# Designing an antibody Fv against a TonB C-terminal domain-containing protein

Target, a TonB C-terminal domain-containing protein: MIVENMPAFGPCVRMRGDERHQCTQMEIIKYVSSNTKYPPIAKDAGIQGTVFVYFVVGKNGKVRDVKVLREVDPRLDKEAVRVVESLPTFEPGQQRGKSVSVQYTIPVKFIIR

Starting Fv, with heavy (HC) and light (LC) chains each numbered sequentially: VH: QVQLVQSGAEVKKPGSSVKVSCKASGGSFIFNPHSWVRQAPGQGLEWMGWIFLLVDLTNYAQKFQGRVIITADESSNTAYMELNSLKSEDTAVYYCAKAQELFEVSGDDVTPVFELIWGQGTMVTVSS VL: DIVLTQTPLSLPVSLGDQASISCRSSQSLVDILGLTYLHWYLQKPGQSPKLLIYKVSNLFSGVPDRFSGSGSGTDFTLKISRVEAEDLGVYFCSQAIIWGGITFGAGTKLELK

Structure prediction before any mutation:
Amino acid sequence: MIVENMPAFGPCVRMRGDERHQCTQMEIIKYVSSNTKYPPIAKDAGIQGTVFVYFVVGKNGKVRDVKVLREVDPRLDKEAVRVVESLPTFEPGQQRGKSVSVQYTIPVKFIIR
Amino acid sequence: QVQLVQSGAEVKKPGSSVKVSCKASGGSFIFNPHSWVRQAPGQGLEWMGWIFLLVDLTNYAQKFQGRVIITADESSNTAYMELNSLKSEDTAVYYCAKAQELFEVSGDDVTPVFELIWGQGTMVTVSS
Amino acid sequence: DIVLTQTPLSLPVSLGDQASISCRSSQSLVDILGLTYLHWYLQKPGQSPKLLIYKVSNLFSGVPDRFSGSGSGTDFTLKISRVEAEDLGVYFCSQAIIWGGITFGAGTKLELK
Repeated sequence: MIVENMPAFGPCVRMRGDERHQCTQMEIIKYVSSNTKYPPIAKDAGIQGTVFVYFVVGKNGKVRDVKVLREVDPRLDKEAVRVVESLPTFEPGQQRGKSVSVQYTIPVKFIIR
Repeated sequence: QVQLVQSGAEVKKPGSSVKVSCKASGGSFIFNPHSWVRQAPGQGLEWMGWIFLLVDLTNYAQKFQGRVIITADESSNTAYMELNSLKSEDTAVYYCAKAQELFEVSGDDVTPVFELIWGQGTMVTVSS
Repeated sequence: DIVLTQTPLSLPVSLGDQASISCRSSQSLVDILGLTYLHWYLQKPGQSPKLLIYKVSNLFSGVPDRFSGSGSGTDFTLKISRVEAEDLGVYFCSQAIIWGGITFGAGTKLELK
């Protein structure tokens, strides 16, 4: 089980191997943290939690098939899907010189501060 | 080559607390959960909880809620499990286990697979 | 709460026998993606558990092909076509979902008659 290159965006595209993958995982979390908008009604109701979201980075580097795997609240779930769908186009994964689709599951955290 | 090295065996009195450490080397420390699992002599495996540093999230098994505290120190790559109000029934080997991400390739699709990498175990004996 | 029930709890065998171990879940382990996070581990005396099979039927790297896994929904089976001495120990089924924790079956001891 060997993947030549995992998907990447931003500064991570210049990296290889495990460093590239770890860089990209951190950039996804940073992007989501910075771009998630707490739904006002859910915030006013004190509703918090972590939504786990599945998605695919396709062969063209675009995010697709976004689904909630662990629901928390309909408003939080909807925002988690929106922010994940807004991820930039990735440099796609490569295996044996061919682009591959790569599946991800990430946490989207909603904490009131 | 991910390795998990745990602190040494402990003998404790009922009512006291124990804190077991688990130092990780190799691999990523924050991107995968660190679990604690115990095994009483001659018994099966009991998951106690995990810590996921990437999102500052802890999750405890209901049986241990209120008695277990799982923490981690990112600077030393060390996870900790503290179990309070010990009873003789808490006599067990305590394992740390780290989820390690691997990838399954099938045609043009890549899917993550999570393997648990286990520490060597720490025997905690609770006796009066 | 998911409960995994293994049968038998003890399985005495002679070397060369076929062995079959059952794991039943209190609820379906299939997620919204159609994936089933049911795994099998072997624990030899004095050792930590080792992964044998992940996601029902996939042999982990280095595991001999005499091992196979099957099942769906709530009923799962691990088979060993010809038991060897190195196969003796306690077999656990396990379910792991990143947000739900980890569940283990009680174990099946494979031992010589």

All structures and binding effects here come from computation rather than measurement.

## Design 1

Problem: What does HC Val55→Glu + HC Val105→Thr + LC Trp99→Phe do?

Solution: Predicted binding hardly changes, so the start remains the baseline. In CDR-L3, the smaller ring keeps target Phe52 and trades packing against Leu69 and Arg70 for Thr105 and Pro107. HC Glu55 adds target Ile29, while HC Thr105 makes no lasting contact.

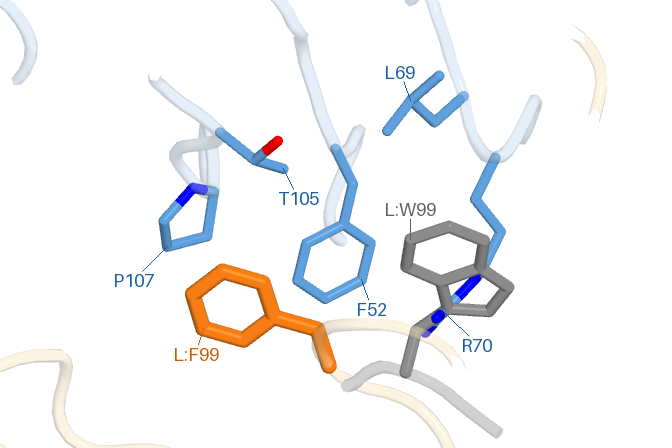
LC Trp99→Phe (old side chain gray, new orange) with target Phe52, Leu69, Arg70, Thr105 and Pro107 (blue). Only one of the repeated predictions is pictured each time, with dashes for its possible hydrogen bonds; the discussion ignores those that don't recur across predictions.

## Design 2

Problem: Does HC Glu104→Asp, in CDR-H3, matter?

Solution: The predicted effect is positive, and this becomes the baseline. The shorter side chain keeps its charge and rests against target Met1, which glutamate only grazed, suggesting a closer fit. Elsewhere, HC Leu57 gains target Phe52 and Pro107.

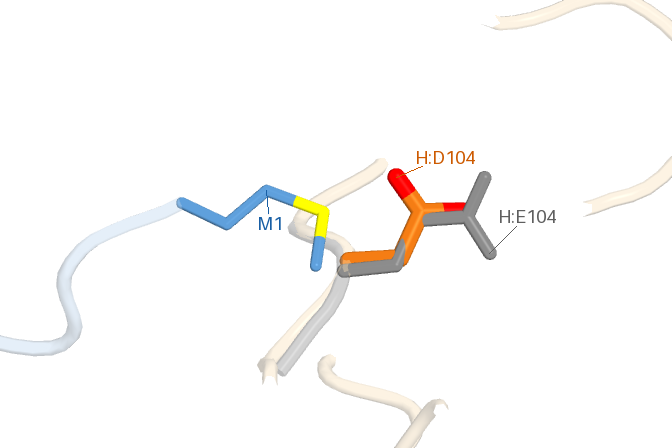
HC Glu104→Asp with target Met1.

## Design 3

Problem: How does HC Phe31→Tyr + HC Leu54→Tyr + LC Leu33→Tyr fare?

Solution: It is much less likely to bind, by the model. HC Tyr31 loses target Gln22 and Gln25, HC Tyr54 leaves target Met26, and LC Tyr33 leaves target Tyr54 for Lys67 through Leu69. New hydrogen bonds apparently cannot compensate.

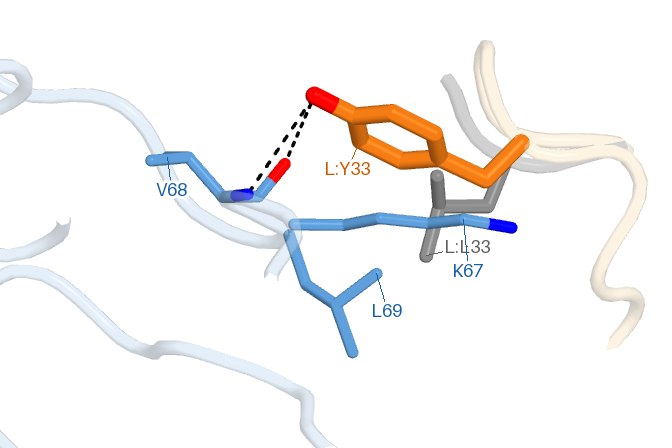
LC Leu33→Tyr, old binder overlaid on the new pose, with target Lys67, Val68 and Leu69.

## Design 4

Problem: What follows from HC Leu102→Val + HC Asp108→Tyr + HC Val110→Leu, all in CDR-H3?

Solution: The predicted effect is strongly negative. Neutral HC Tyr108 loses the salt bridge to target Lys59, while the other two positions keep their contacts. That charge pair is a plausible cause, though not isolated.

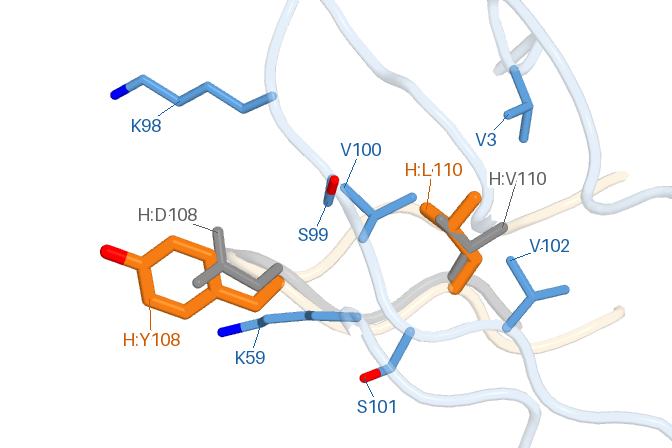
HC Val110→Leu + HC Asp108→Tyr with target Val3, Lys59 and Val100 through Val102.

## Design 5

Problem: What about HC Phe31→Gly + HC Phe103→Asp + HC Asp108→Tyr?

Solution: Modelled binding becomes far less likely. Removing both rings sacrifices packing against the target's helix, Val3 and Met6. The salt bridge to target Lys59 also disappears, and the pose shifts.

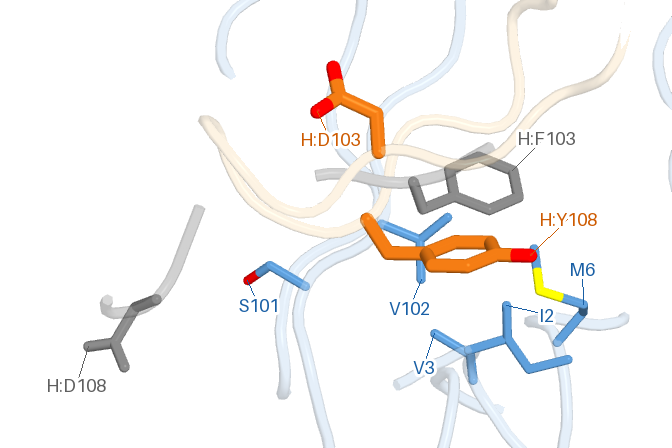
HC Asp108→Tyr + HC Phe103→Asp, old binder overlaid on the new pose, with target Val3, Met6, Ser101 and Val102.

## Design 6

Problem: How does HC Asp108→His + HC Val110→Met + LC Leu33→Ile compare?

Solution: By the model, it is much less likely to bind. HC His108 still touches target Lys59 but forms no salt bridge, while HC Met110 and LC Ile33 broaden their contacts. This hints that charge matters beyond proximity.

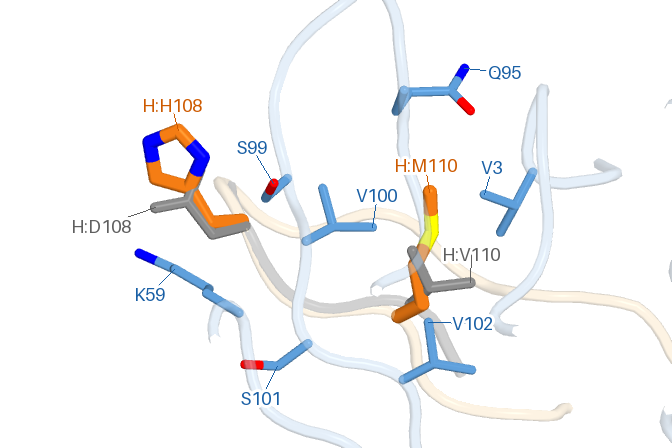
HC Val110→Met + HC Asp108→His with target Val3, Lys59 and Val100 through Val102.

## Design 7

Problem: What does LC Leu59→Arg do in CDR-L2?

Solution: The predicted effect is neutral, and the baseline stays. Neither side chain steadily touches the target, which probably explains why the added charge is tolerated.

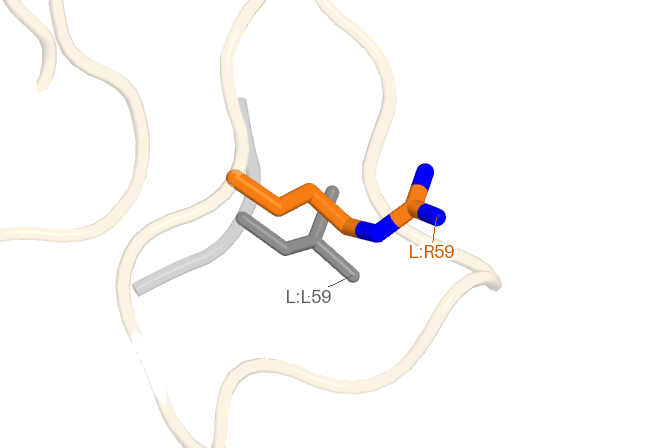
LC Leu59→Arg, with no target residue close enough to draw.

## Design 8

Problem: What does HC Phe114→Lys do in CDR-H3?

Solution: The predicted effect is strongly negative. Neither residue has a stable target contact, so direct contacts cannot explain it. The ring may support the loop's shape in a way charged lysine cannot.

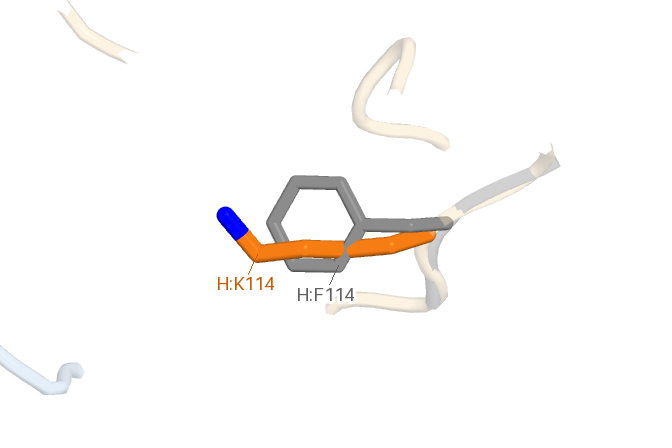
HC Phe114→Lys, with no target residue close enough to draw.

## Design 9

Problem: How does HC Asp56→Trp, in CDR-H2, fare?

Solution: It is less likely to bind, by the model. The backbone hydrogen bond with target Lys109 survives, but neighboring HC Leu57 loses target Pro107 and Lys109. The bulky indole may disturb the loop.

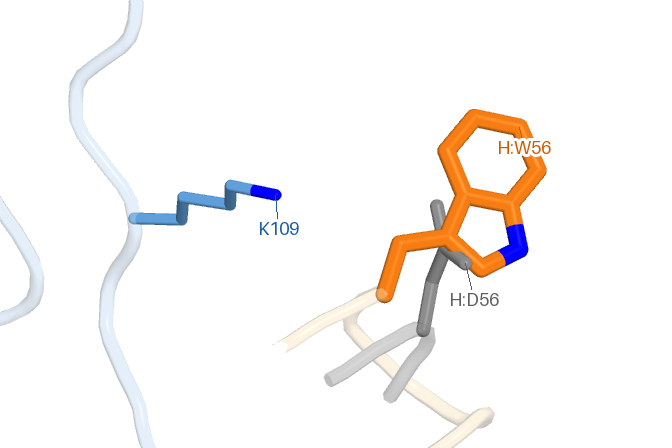
HC Asp56→Trp with target Lys109.

## Design 10

Problem: Does HC Phe31→Leu, in CDR-H1, matter?

Solution: The predicted effect is negative. Leucine retains target Gln25 and Met26 but loses Gln22, suggesting that the broad phenyl ring covers this helix better.

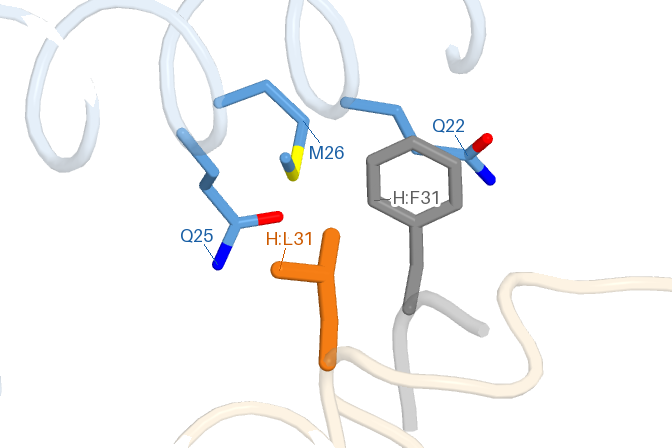
HC Phe31→Leu with target Gln22, Gln25 and Met26.

## Design 11

Problem: What comes of HC Glu101→Gln + HC Pro112→Asn + LC Ile32→Trp?

Solution: The model makes binding far less likely. HC Gln101 loses the hydrogen bond to target His21, and HC Asn112 only brushes target Gln103, where proline sat snugly. LC Trp32 gains a hydrogen bond to target Val68's backbone, apparently too little to compensate.

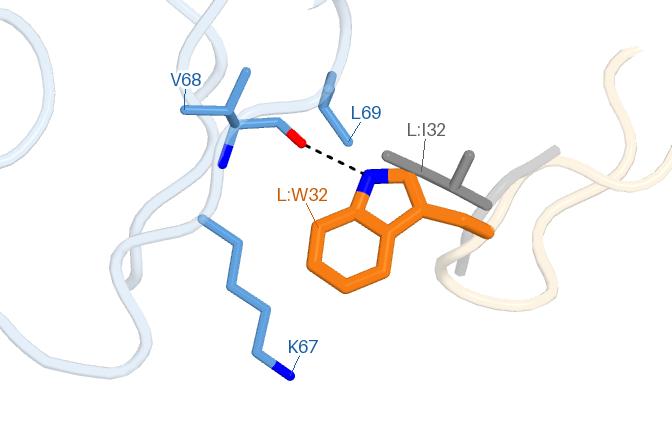
LC Ile32→Trp, old binder overlaid on the new pose, with target Lys67, Val68 and Leu69.

## Design 12

Problem: What about LC Ile32→Val, in CDR-L1?

Solution: Predicted binding is about the same, so the baseline holds. The shorter valine keeps target Leu69 and gives up Lys67, a contact that seems dispensable.

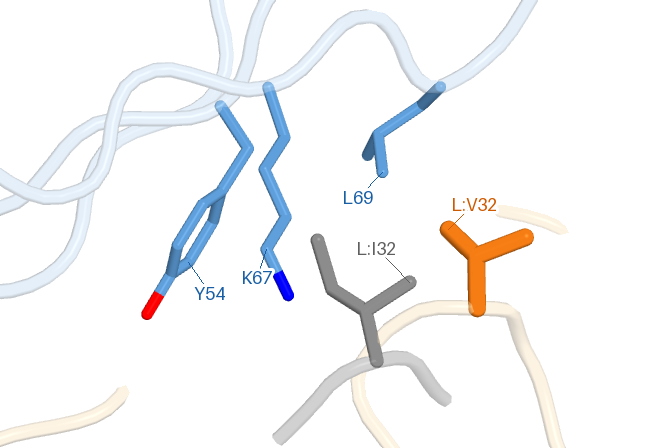
LC Ile32→Val with target Tyr54, Lys67 and Leu69.

## Design 13

Problem: How does HC Phe31→Ser + HC Glu101→Phe + LC Leu33→Val compare?

Solution: A large negative effect is predicted. Small HC Ser31 scarcely reaches the target's helix, and HC Phe101 loses the hydrogen bond to target His21, so that helix is probably held less well. LC Val33 exchanges target Tyr54 for Lys67.

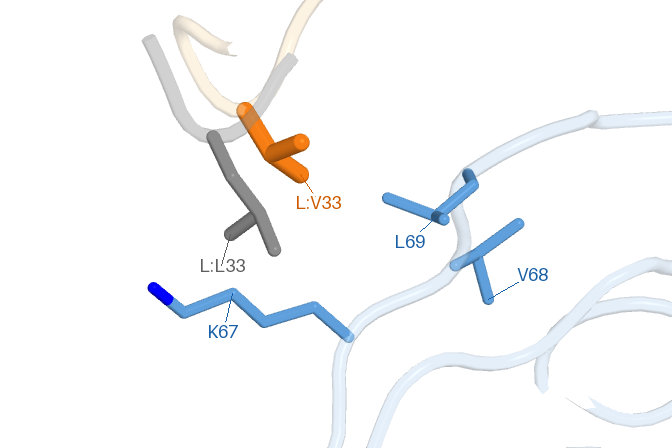
LC Leu33→Val, old binder overlaid on the new pose, with target Lys67, Val68 and Leu69.

## Design 14

Problem: What follows from HC Val110→Asn + HC Pro112→Lys + LC Tyr54→Trp?

Solution: Binding is much less likely, by the model. Polar HC Asn110 adds hydrogen bonds but loses hydrophobic contact with target Val100 and Val102. Replacing proline may loosen CDR-H3, and LC Trp54, in the framework, only skims target Met1.

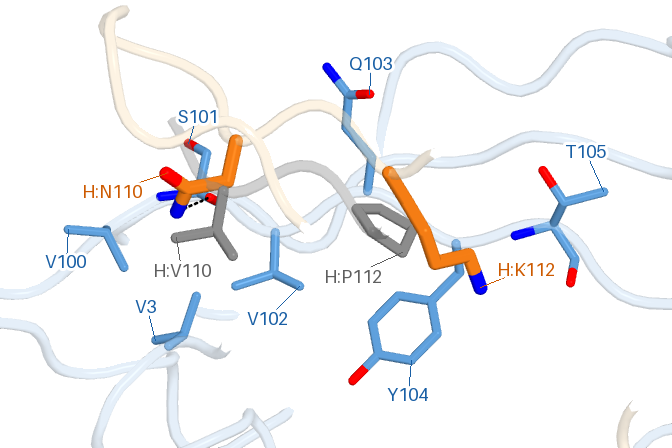
HC Val110→Asn + HC Pro112→Lys with target Val3 and Val100 through Thr105.

## Design 15

Problem: What does HC Phe103→Tyr + HC Thr111→Ser + LC Leu33→Glu do?

Solution: The predicted effect is neutral, leaving the baseline in place. HC Tyr103 preserves ring contact with target Val3 and Met6 and hydrogen-bonds to His21. HC Ser111 loses a hydrogen bond to target Gln103, while LC Glu33 gains a salt bridge to target Lys67. These changes may cancel.

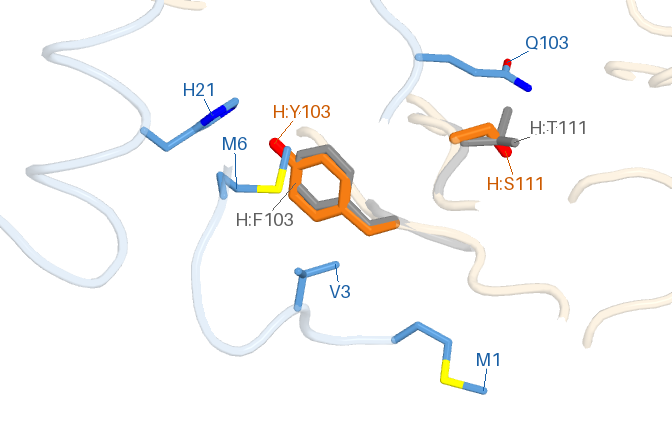
HC Phe103→Tyr + HC Thr111→Ser with target Met1, Val3, Met6, His21 and Gln103.

## Design 16

Problem: How does HC Leu102→Ile + LC Leu33→Gly + LC Ile98→Pro fare?

Solution: It is more likely to bind, by the model, and becomes the baseline. HC Ile102 settles against target Met1. LC Gly33 and LC Pro98 give up packing with target Tyr54 and Thr105, respectively, while LC Trp99 gains a backbone hydrogen bond with target Arg70. Glycine and proline may reshape their loops, but no substitution can be credited alone.

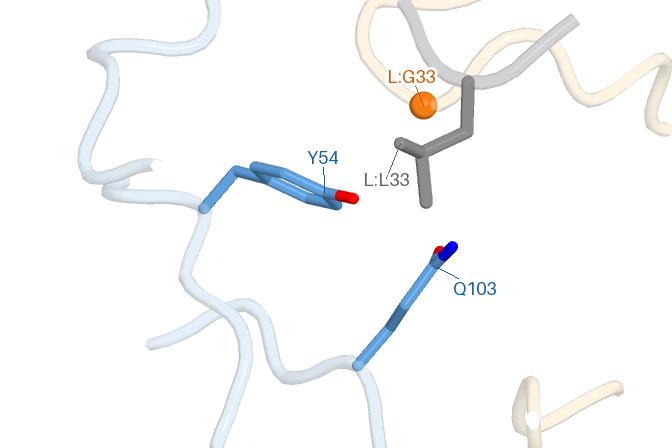
LC Leu33→Gly with target Tyr54 and Gln103.

## Design 17

Problem: Does HC Val105→Ile, in CDR-H3, matter?

Solution: Modelled binding is essentially unchanged, and the baseline stays. Isoleucine rests against target Val3 and Gln95, whereas valine only grazed the surface, but the added contact brings no evident benefit.

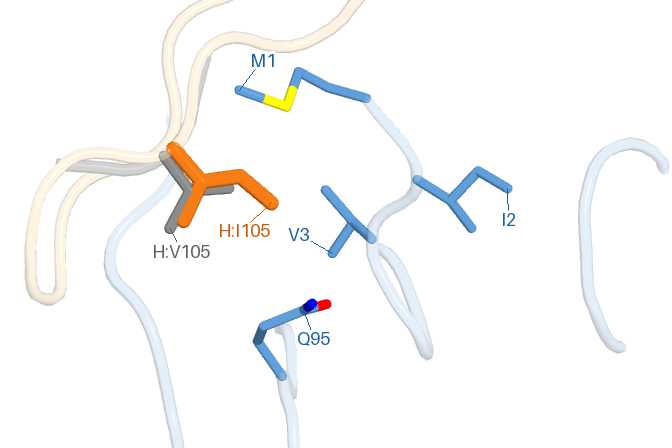
HC Val105→Ile with target Met1, Ile2, Val3 and Gln95.

## What this target wants

The best overall is design 16, carrying HC Glu104→Asp + HC Leu102→Ile + LC Leu33→Gly + LC Ile98→Pro, with a confidently predicted interface.

Final sequence: VH: QVQLVQSGAEVKKPGSSVKVSCKASGGSFIFNPHSWVRQAPGQGLEWMGWIFLLVDLTNYAQKFQGRVIITADESSNTAYMELNSLKSEDTAVYYCAKAQEIFDVSGDDVTPVFELIWGQGTMVTVSS VL: DIVLTQTPLSLPVSLGDQASISCRSSQSLVDIGGLTYLHWYLQKPGQSPKLLIYKVSNLFSGVPDRFSGSGSGTDFTLKISRVEAEDLGVYFCSQAIPWGGITFGAGTKLELK

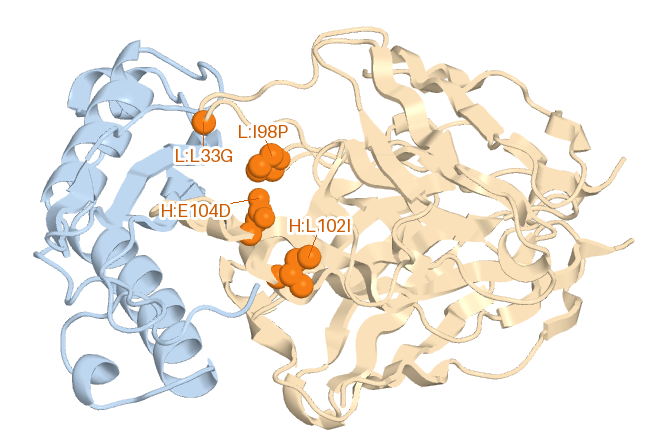
The final complex, target pale blue and binder pale orange, with side chains that differ from the start as orange spheres.

The predictions favor phenylalanine at HC 31 against the target's helix, and aspartate over glutamate at HC 104 beside target Met1. Single substitutions support both.

Combined substitutions suggest an aromatic ring at HC 103 for target Val3 and Met6, and acids at HC 101 and HC 108 for target His21 and Lys59. They also favor keeping hydrophobic HC Val110, whose backbone pairs with target Ser101 and Gln103, and rigid HC Pro112. Nonpolar HC Val55, HC Leu57, LC Ile32 and LC Trp99 together cover target Ile29, Phe52, Leu69 and Pro107.

The predictions disfavor tryptophan at HC 56, lysine at HC 114, and combinations that surrender helix packing or the salt bridge to target Lys59, even when new contacts form elsewhere.